# A helical minibinder against a GreA/GreB family elongation factor

A glutamate on one target helix stood out in the starting complex, its charge paired with binder arginines while a binder leucine lay against it. The target was a GreA/GreB family elongation factor from Paenibacillus. Nothing was measured in a lab: every structure and every effect was a computed prediction.

Target sequence: MNRSLDASIATSLIEQLVFFDEQRQSLLERFYPDHHRDRRRIEQLMNRYRNRLEQIIAGNNTNTLEHTVLIGSYVKVRNEEDGTMESYCLVLPDDANMEEHCISFLSPIGQELLLSDKGQTITVQTPAGSYQLIVAEIDFHLPA

Starting binder: SEEELEEVIEEIIEMLRDRLPPELNKRIRRLYAQFKQVGILERFAKLLVRILKEYREENPGEDFDFDEDDIEYFENLIEEVLSQ

This is the structural model for those sequences.
């Protein structure tokens, strides 16, 4: 059963769309300047996110908020190796706060979480190897 | 004025109606409705131009009847209203 986006949520998502439409270049220059080996990959990630925001806003329904990780999502993940649960809030880089478990969408875990679906397994790469997390719960929170 | 910007945007959407694929027209109209409801049509005008430019760049083999001159014309219409 799909329900229309709440006006406050719709406004928040539209503000994100405007941010990525207007501020993408500035964000890239700050973290992934020209010649950075990851610049193209991050540009593609930002473009995919912007395009998905357009689709969500145009679709005007809340189903996506429970099923796909967005910036502003509170996400519970299960570590496949030991079954432990971890919680993250996905945010813009300037809003990262480890005490609140708020991680930037540009962090290694954040990049894999962004646009992942509920029930999806994501793989996080570390120098010590890779590990897998299952996206167990997704809830969207308006900014504080 | 906001009314003038609304009129220009609606004129642009009407001019594009037969020049874009039905799915893109539907998306543009739905986005317009959302931005209008929130009250930020200036930002929709900028978004619309970007959507059109990207669509042409990503679909060079498509048979759609608008070009860079059309986009420039739309930009000029929007700029004229915003500069008042």
């Amino acid at each position: 059963m799909n329900r229309s986006l709440d006006a406050s949520i719709a406004t928040s998502l539209i503000e994100q769309l405007v941010f990525f439409d207007e501020q993408r270049q500035s964000l890239l220059e700050r973290f992934y300047p020209d010649h950075h080996r990851d610049r193209r990959r991050i540009e593609q990630l930002m473009n995919r996110y912007r395009n998905r925001l357009e689709q969500i806003i145009a679709g005007n329904n809340t189903n996506t908020l429970e099923h796909t990780v967005l910036i502003g999502s509170y996400v519970k993940v299960r570590n496949e190796e030991d079954g432990t649960m971890e919680s993250y809030c996905l945010v813009l880089p300037d809003d990262a706060n480890m005490e609140e478990h708020c991680i930037s969408f540009l962090s290694p875990i954040g990049q894999e979480l962004l646009l992942s679906d509920k029930g999806q397994t994501i793989t996080v790469q570390t120098p010590a190897g890779s590990y897998q997390l299952i996206v167990a719960e997704i809830d969207f929170h308006l900014p504080a | 004025s906001e009314e003038e910007l609304e009129e220009v945007i609606e004129e642009i959407i009407e001019m594009l109606r037969d020049r874009l694929p039905p799915e893109l027209n539907k998306r543009i109209r739905r986005l317009y409705a959302q931005f209008k409801q929130v009250g930020i049509l200036e930002r929709f005008a900028k978004l619309l131009v970007r959507i059109l430019k990207e669509y042409r760049e990503e679909n060079p083999g498509e048979d759609f009847d608008f070009d860079e001159d059309d986009i420039e014309y739309f930009e000029n219409l929007i700029e004229e209203v915003l500069s008042q």

That glutamate was target Glu54. From binder helix 2, Arg27 formed a salt bridge with it, Leu31 covered it along with target Ile57 and Ala58, and Phe35 lay on a hydrophobic patch of target Ile14, Leu17 and Val18. Both chains had an Arg50 and a Glu54, and each chain's arginine paired with the other's glutamate. Each mutant was made from, and compared with, the best design so far, called the incumbent.

## Helices 2 and 3 around the hydrophobic patch

The first mutant combined Q34Y, V38K and L47F, and computed binding went down. Binder Gln34 had rested on target Ile57 and hydrogen-bonded to Asn60, binder Val38 had covered target Ile14, and binder Leu47 had grazed target Leu17, Asp21 and Glu54. The mutant could not be placed reliably and was dropped. Added aromatic bulk or a charge beside the patch may have been responsible.

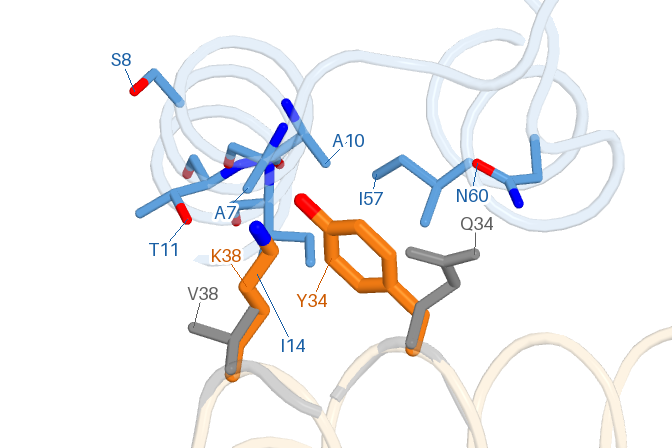
Q34Y and V38K laid onto the incumbent's pose near target Ile14, Ile57 and Asn60, with old side chains gray, new ones orange and target residues blue. These views use one predicted model apiece and draw its polar contacts as dashes; the text counts only contacts that most of the models share.

With L47I alone, the modelled interaction got stronger. Where the binder's leucine had only skimmed the surface, isoleucine settled against target Leu17 and Asp21. The two side chains are the same size, so branching closer to the backbone probably gave a better fit. This mutant became the incumbent.

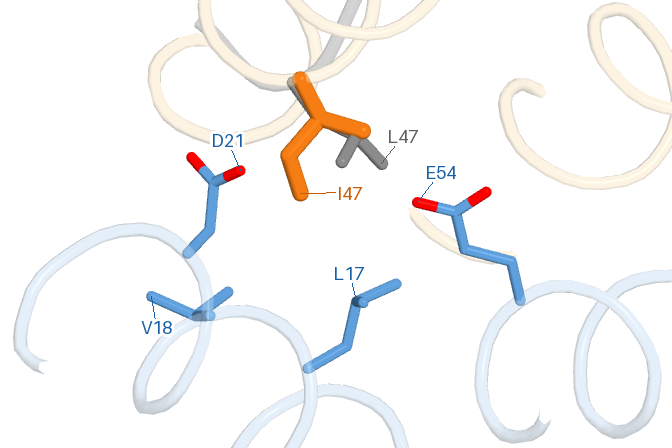
L47I with target Leu17, Val18, Asp21 and Glu54.

E4I, R19K and R43K came together, and computed binding went up, so all were carried forward. Binder positions 4 and 19, on helix 1, had no lasting contact with the target. Binder Lys43 did what the arginine had done, lying against target Val18 and pairing with Glu22, while binder Val38 lost its packing against target Ile14. These contacts did not explain the gain.

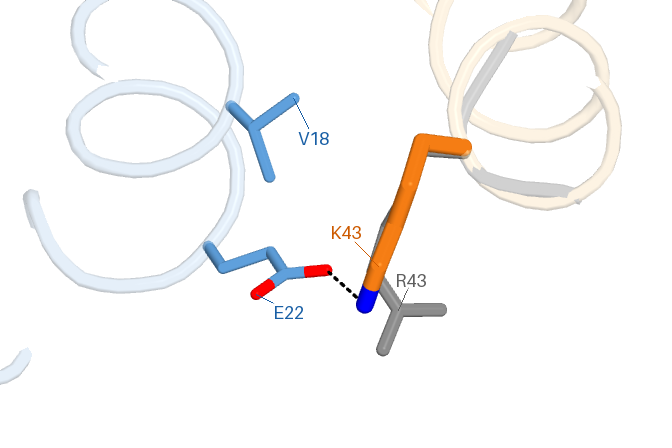
R43K beside target Val18 and Glu22.

I47R made the modelled interaction weaker. The new arginine still touched target Leu17 and added salt bridges to target Asp21 and Glu54. However, binder Arg50 lost its bridge to target Glu54 and its packing against target Arg50, gaining a hydrogen bond to the backbone of target Asp21. The binder's arginines seemed to compete for the same acids, and Ile47 stayed.

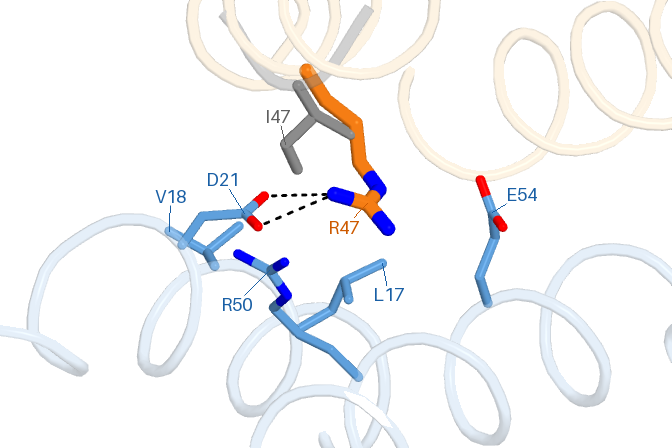
I47R among target Leu17, Val18, Asp21, Arg50 and Glu54.

When F35K was paired with I51S, computed binding went down sharply. Binder Phe35 had covered target Ile14, Leu17 and Val18, and binder Ile51 had leaned on target Glu54. No dependable pose emerged, and the incumbent stood. Burying a lysine against the patch would probably be costly, although the smaller serine could also have contributed.

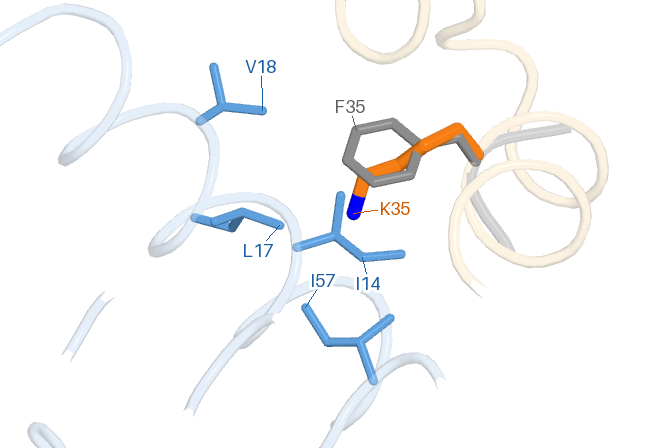
F35K laid onto the incumbent's pose, with target Ile14, Leu17, Val18 and Ile57.

## The rim and middle of the binding face

The mutant carrying Q37R and F66L gave a stronger modelled interaction and became the incumbent. Binder Gln37 had made no persistent contact, and the arginine only brushed target Ala10. Binder position 66, in a loop, engaged the target in neither form. So faint a contact left the improvement unexplained.

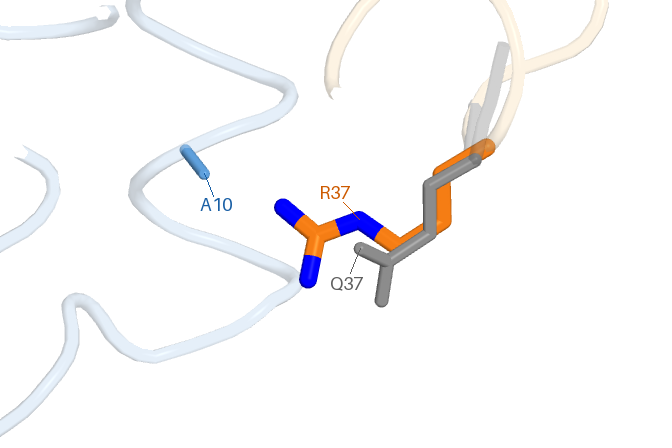
Q37R near target Ala10.

With R30I and K43M, the modelled interaction got much weaker, and neither was kept. Binder Ile30 still met target Ala58. Binder Met43 stayed against target Val18 and Glu22 but, being uncharged, gave up the salt bridge, while binder Arg37 gained contact with target Ala7. The lost charge pair or a β-branched residue in helix 2 might have hurt, but the pairing could not separate them.

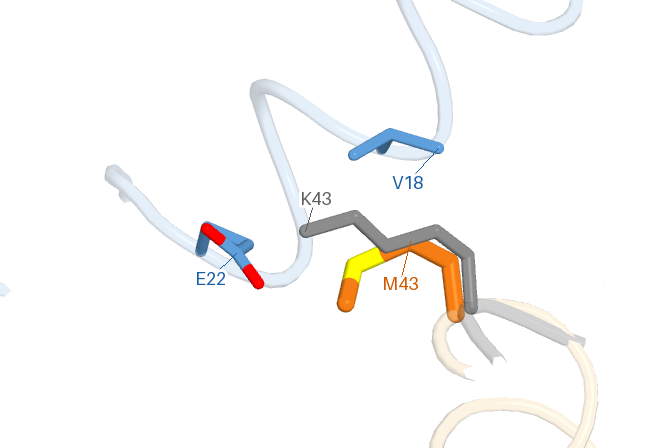
K43M beside target Val18 and Glu22.

V38H with I47E sent computed binding far down. Binder Val38 had lightly touched target Thr11 and Ile14, and binder Ile47 had sat against target Leu17 and Asp21. The mutant had no trustworthy placement and was discarded. A glutamate next to target Asp21 and Glu54 would be expected to repel them, and histidine may have fitted poorly in the valine's space.

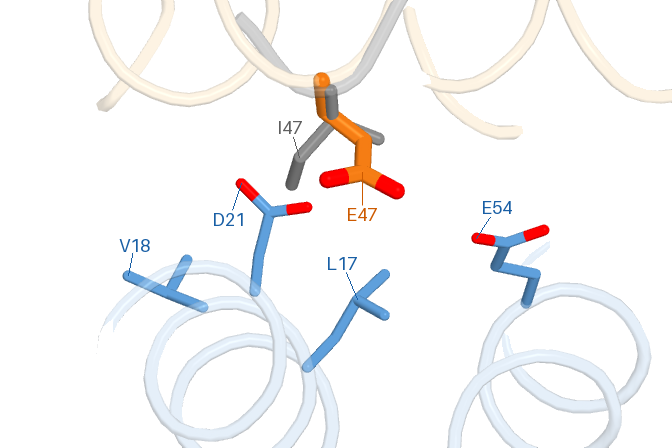
I47E laid onto the incumbent's pose, with target Leu17, Val18, Asp21 and Glu54.

For V38K plus K43G, the modelled interaction was much weaker, leaving the incumbent in place. The pose became uncertain, so no new contacts could be read. Glycine removed the side chain that had reached target Val18 and Glu22, and it tends to loosen helices. Lysine at binder position 38 again brought charge toward target Ile14, another plausible cause.

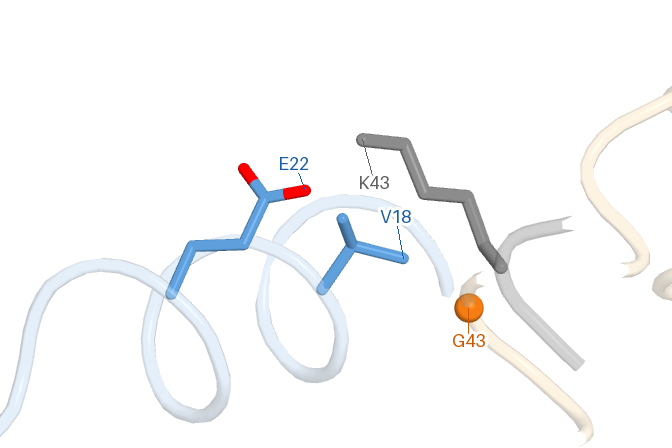
K43G with target Val18 and Glu22.

R27H and L31A were tried together, and computed binding dropped steeply. Binder Arg27 had been only in glancing contact with target Glu54, Gln55 and Ala58, whereas binder Leu31 had been seated on target Glu54, Ile57 and Ala58. The mutant found no convincing pose and was set aside. Alanine was perhaps too short to fill the leucine's place.

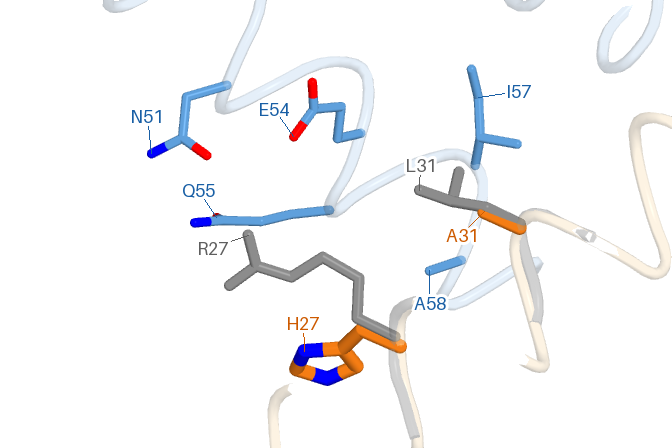
R27H and L31A laid onto the incumbent's pose, with target Asn51, Glu54, Ile57 and Ala58.

R30G and I40M were introduced together, and computed binding went up. Binder Gly30 only grazed target Ile57 and Ala58, but in the binder's loop Met40 lay against target Ile14, which the isoleucine had scarcely reached. Binder Arg27 regained its salt bridge to target Glu54, binder Gln34 closed onto target Asn60, and binder Arg37 hydrogen-bonded to the backbone of target Leu5. In exchange, binder Phe35, Lys43 and Arg50 lost packing against target Val18, Glu22 and Asp21, respectively. The pattern suggested a small reseating of the whole face, and both mutations entered the incumbent.

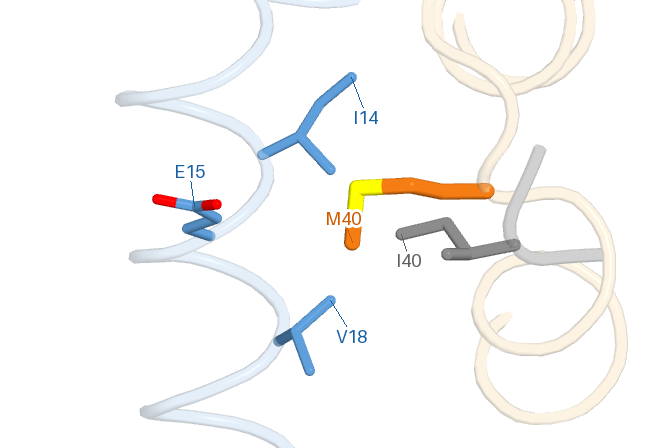
I40M near target Ile14, Glu15 and Val18.

## Helix 3 and the loop beyond it

E54K left computed binding about level and was not adopted. Binder Glu54 had formed a salt bridge with target Arg50, and the lysine put a like charge there instead. Tolerance of this reversal implied that the pair contributed little, as is common for salt bridges exposed to water.

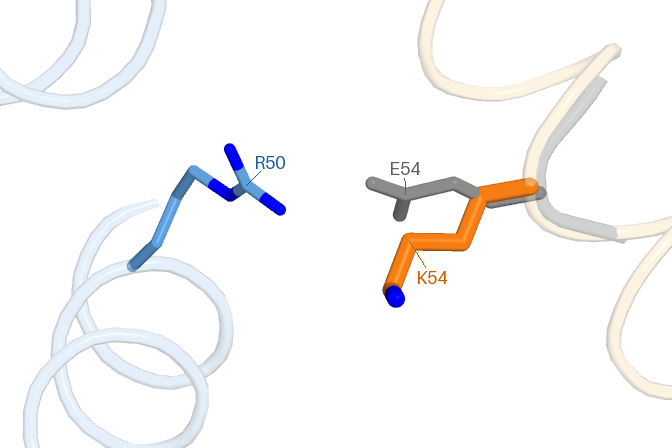
The binder's E54K opposite target Arg50.

With E62K and F74Y, the modelled interaction was essentially unchanged, and the incumbent remained. Neither binder position, 62 in the loop or 74 on helix 4, held a contact with the target before or after.

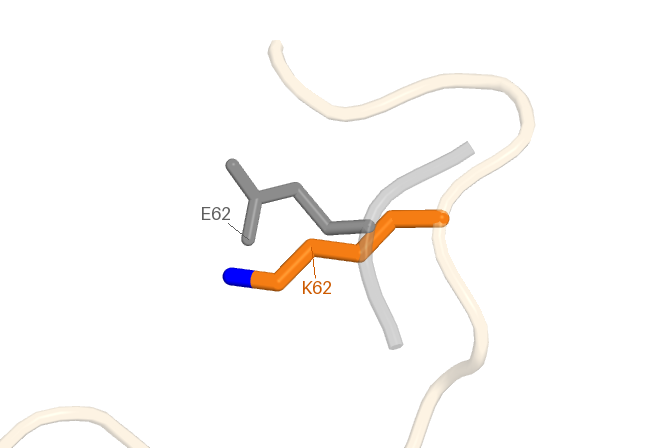
E62K on the binder, with no target residue near enough to draw.

Combining E54S with N76R made no clear difference to computed binding, and neither was retained. Serine gave up the bridge to target Arg50, again suggesting that it was dispensable. Binder position 76, on helix 4, remained out of steady contact.

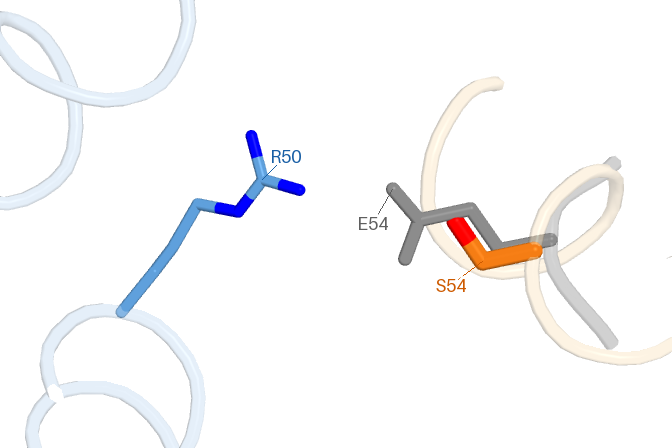
The binder's E54S opposite target Arg50.

## The charged edges, the loop and the helix 2 face

Under R27H and K43A, the modelled interaction held about steady, so the incumbent was kept. Binder Arg27 had hydrogen-bonded to target Asn51 and bridged to target Glu54; histidine instead hydrogen-bonded to that glutamate and rested against it and target Ala58. Binder Ala43 lost the bridge to target Glu22 and hardly reached Val18, and binder Ile51 came off target Glu54. A charge at binder position 43 thus looked optional here, and the tolerated histidine pointed to L31A as the likelier cause of that earlier loss.

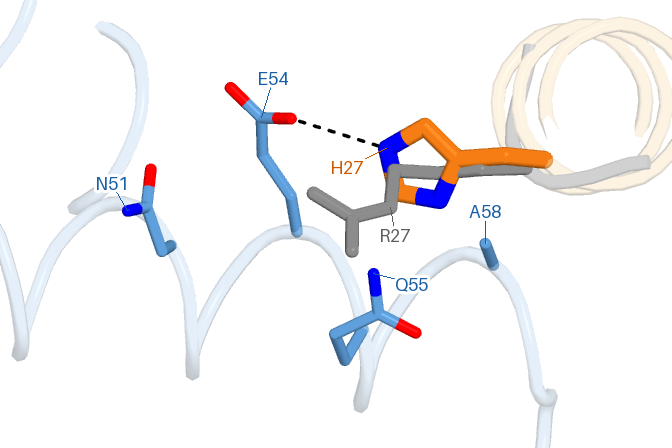
R27H with target Asn51, Glu54, Gln55 and Ala58.

After P60K, computed binding stayed much the same. Neither proline nor lysine at this binder loop position engaged the target consistently, and the mutation was not carried forward.

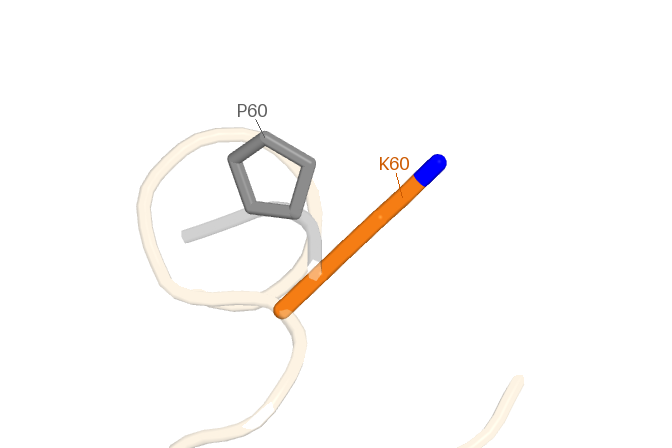
P60K on the binder, with no target residue within drawing range.

L31F with Q34V made the modelled interaction far weaker, and the mutant was rejected. Binder Phe31 kept the leucine's partners and also reached target Leu17, while binder Val34 still met target Ile57 and Asn60. Binder Arg37, Val38 and Met40 gained contacts with target Asn60, Ala7 and Thr11, respectively. However, binder Phe35 lost target Leu17, and binder Arg27 lost target Asn51 and Glu54. The larger ring may have displaced its neighbors, though valine's poor helix propensity could also have mattered.

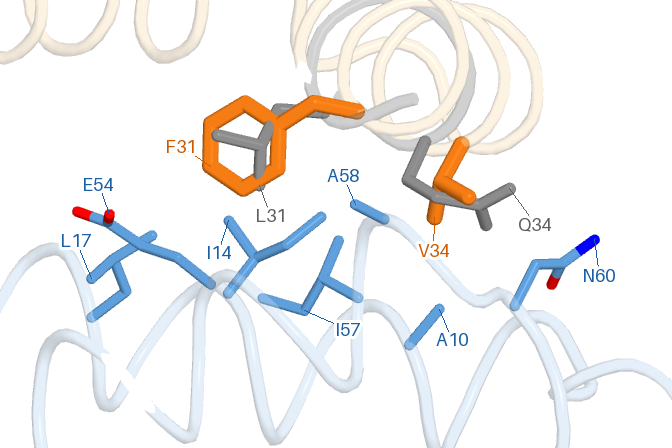
L31F and Q34V with target Leu17, Glu54, Ile57, Ala58 and Asn60.

R27K alone had no appreciable effect on computed binding, and binder Arg27 stayed. Lysine lost the hydrogen bond to target Asn51 but lay against target Glu54 and preserved that salt bridge. The hydrogen bond therefore appeared replaceable.

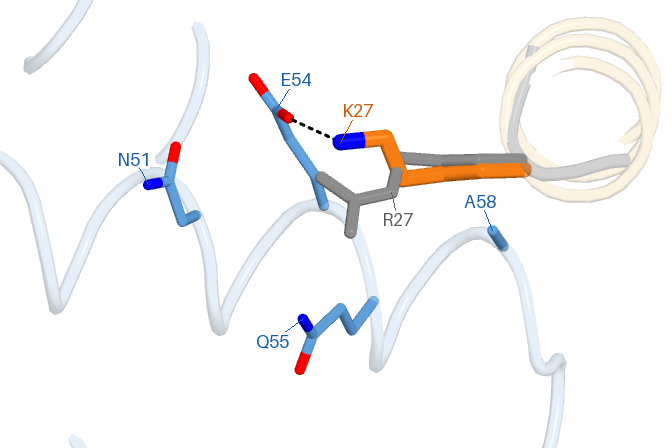
R27K with target Asn51, Glu54, Gln55 and Ala58.

With L31K and E54W, computed binding went down a long way, and the incumbent held. Binder Leu31 had covered target Glu54, Ile57 and Ala58, and binder Glu54 had paired with target Arg50; the mutant could not be positioned with any certainty. Since binder position 54 had accepted lysine and serine, suspicion fell on losing the leucine, although a bulky tryptophan was never tested alone.

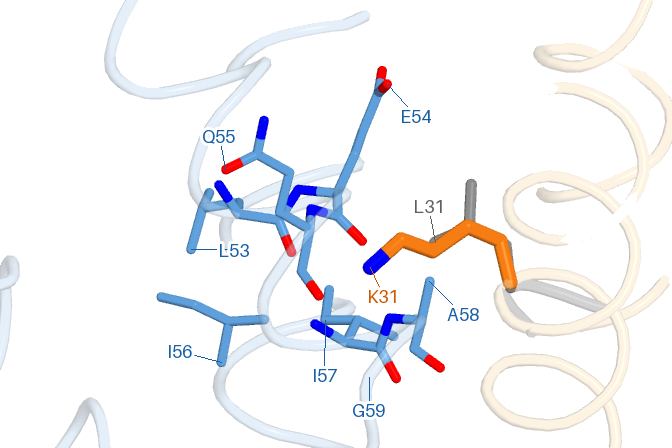
L31K laid onto the incumbent's pose, with target residues Leu53 through Gly59.

## The whole interface

The best design overall was the one produced by R30G and I40M, which also carried E4I, R19K, Q37R, R43K, L47I and F66L. Its modelled interaction was far stronger than that of the start, and its interface was predicted with confidence.

Final binder: SEEILEEVIEEIIEMLRDKLPPELNKRIRGLYAQFKRVGMLEKFAKILVRILKEYREENPGEDFDLDEDDIEYFENLIEEVLSQ

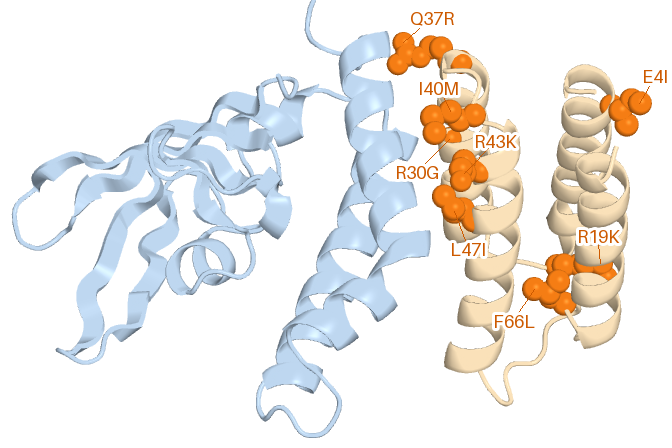
The final complex, with the target pale blue, the binder pale orange and side chains that differ from the start as orange spheres.

The predictions favored a closely fitted nonpolar center: binder Leu31 against target Glu54, Ile57 and Ala58, binder Phe35 against target Ile14 and Leu17, binder Val38 and Met40 around target Ile14, and binder Ile47 against target Leu17, Val18 and Asp21. Only the preference at position 47 was isolated by single mutations; the others were inferred from combinations.

Around that center, the favored models kept binder Arg50 paired with target Asp21 and Glu54, and binder Ile51 against that same glutamate. Binder Gln34 lay by target Ile57 and Asn60, and binder Arg37 reached the backbone of target Leu5. None of these was tested alone. Binder position 27 accepted arginine, lysine or histidine as a partner for target Glu54, while the salt bridges from binder positions 43 and 54 seemed expendable.

The predictions argued against either charge at binder position 47 and, less directly, against lysine at 31, 35 or 38, histidine at 38, and shrinking or enlarging Leu31. Added contacts were a poor guide to computed binding, which went down in some mutants that gained them at their neighbors' expense.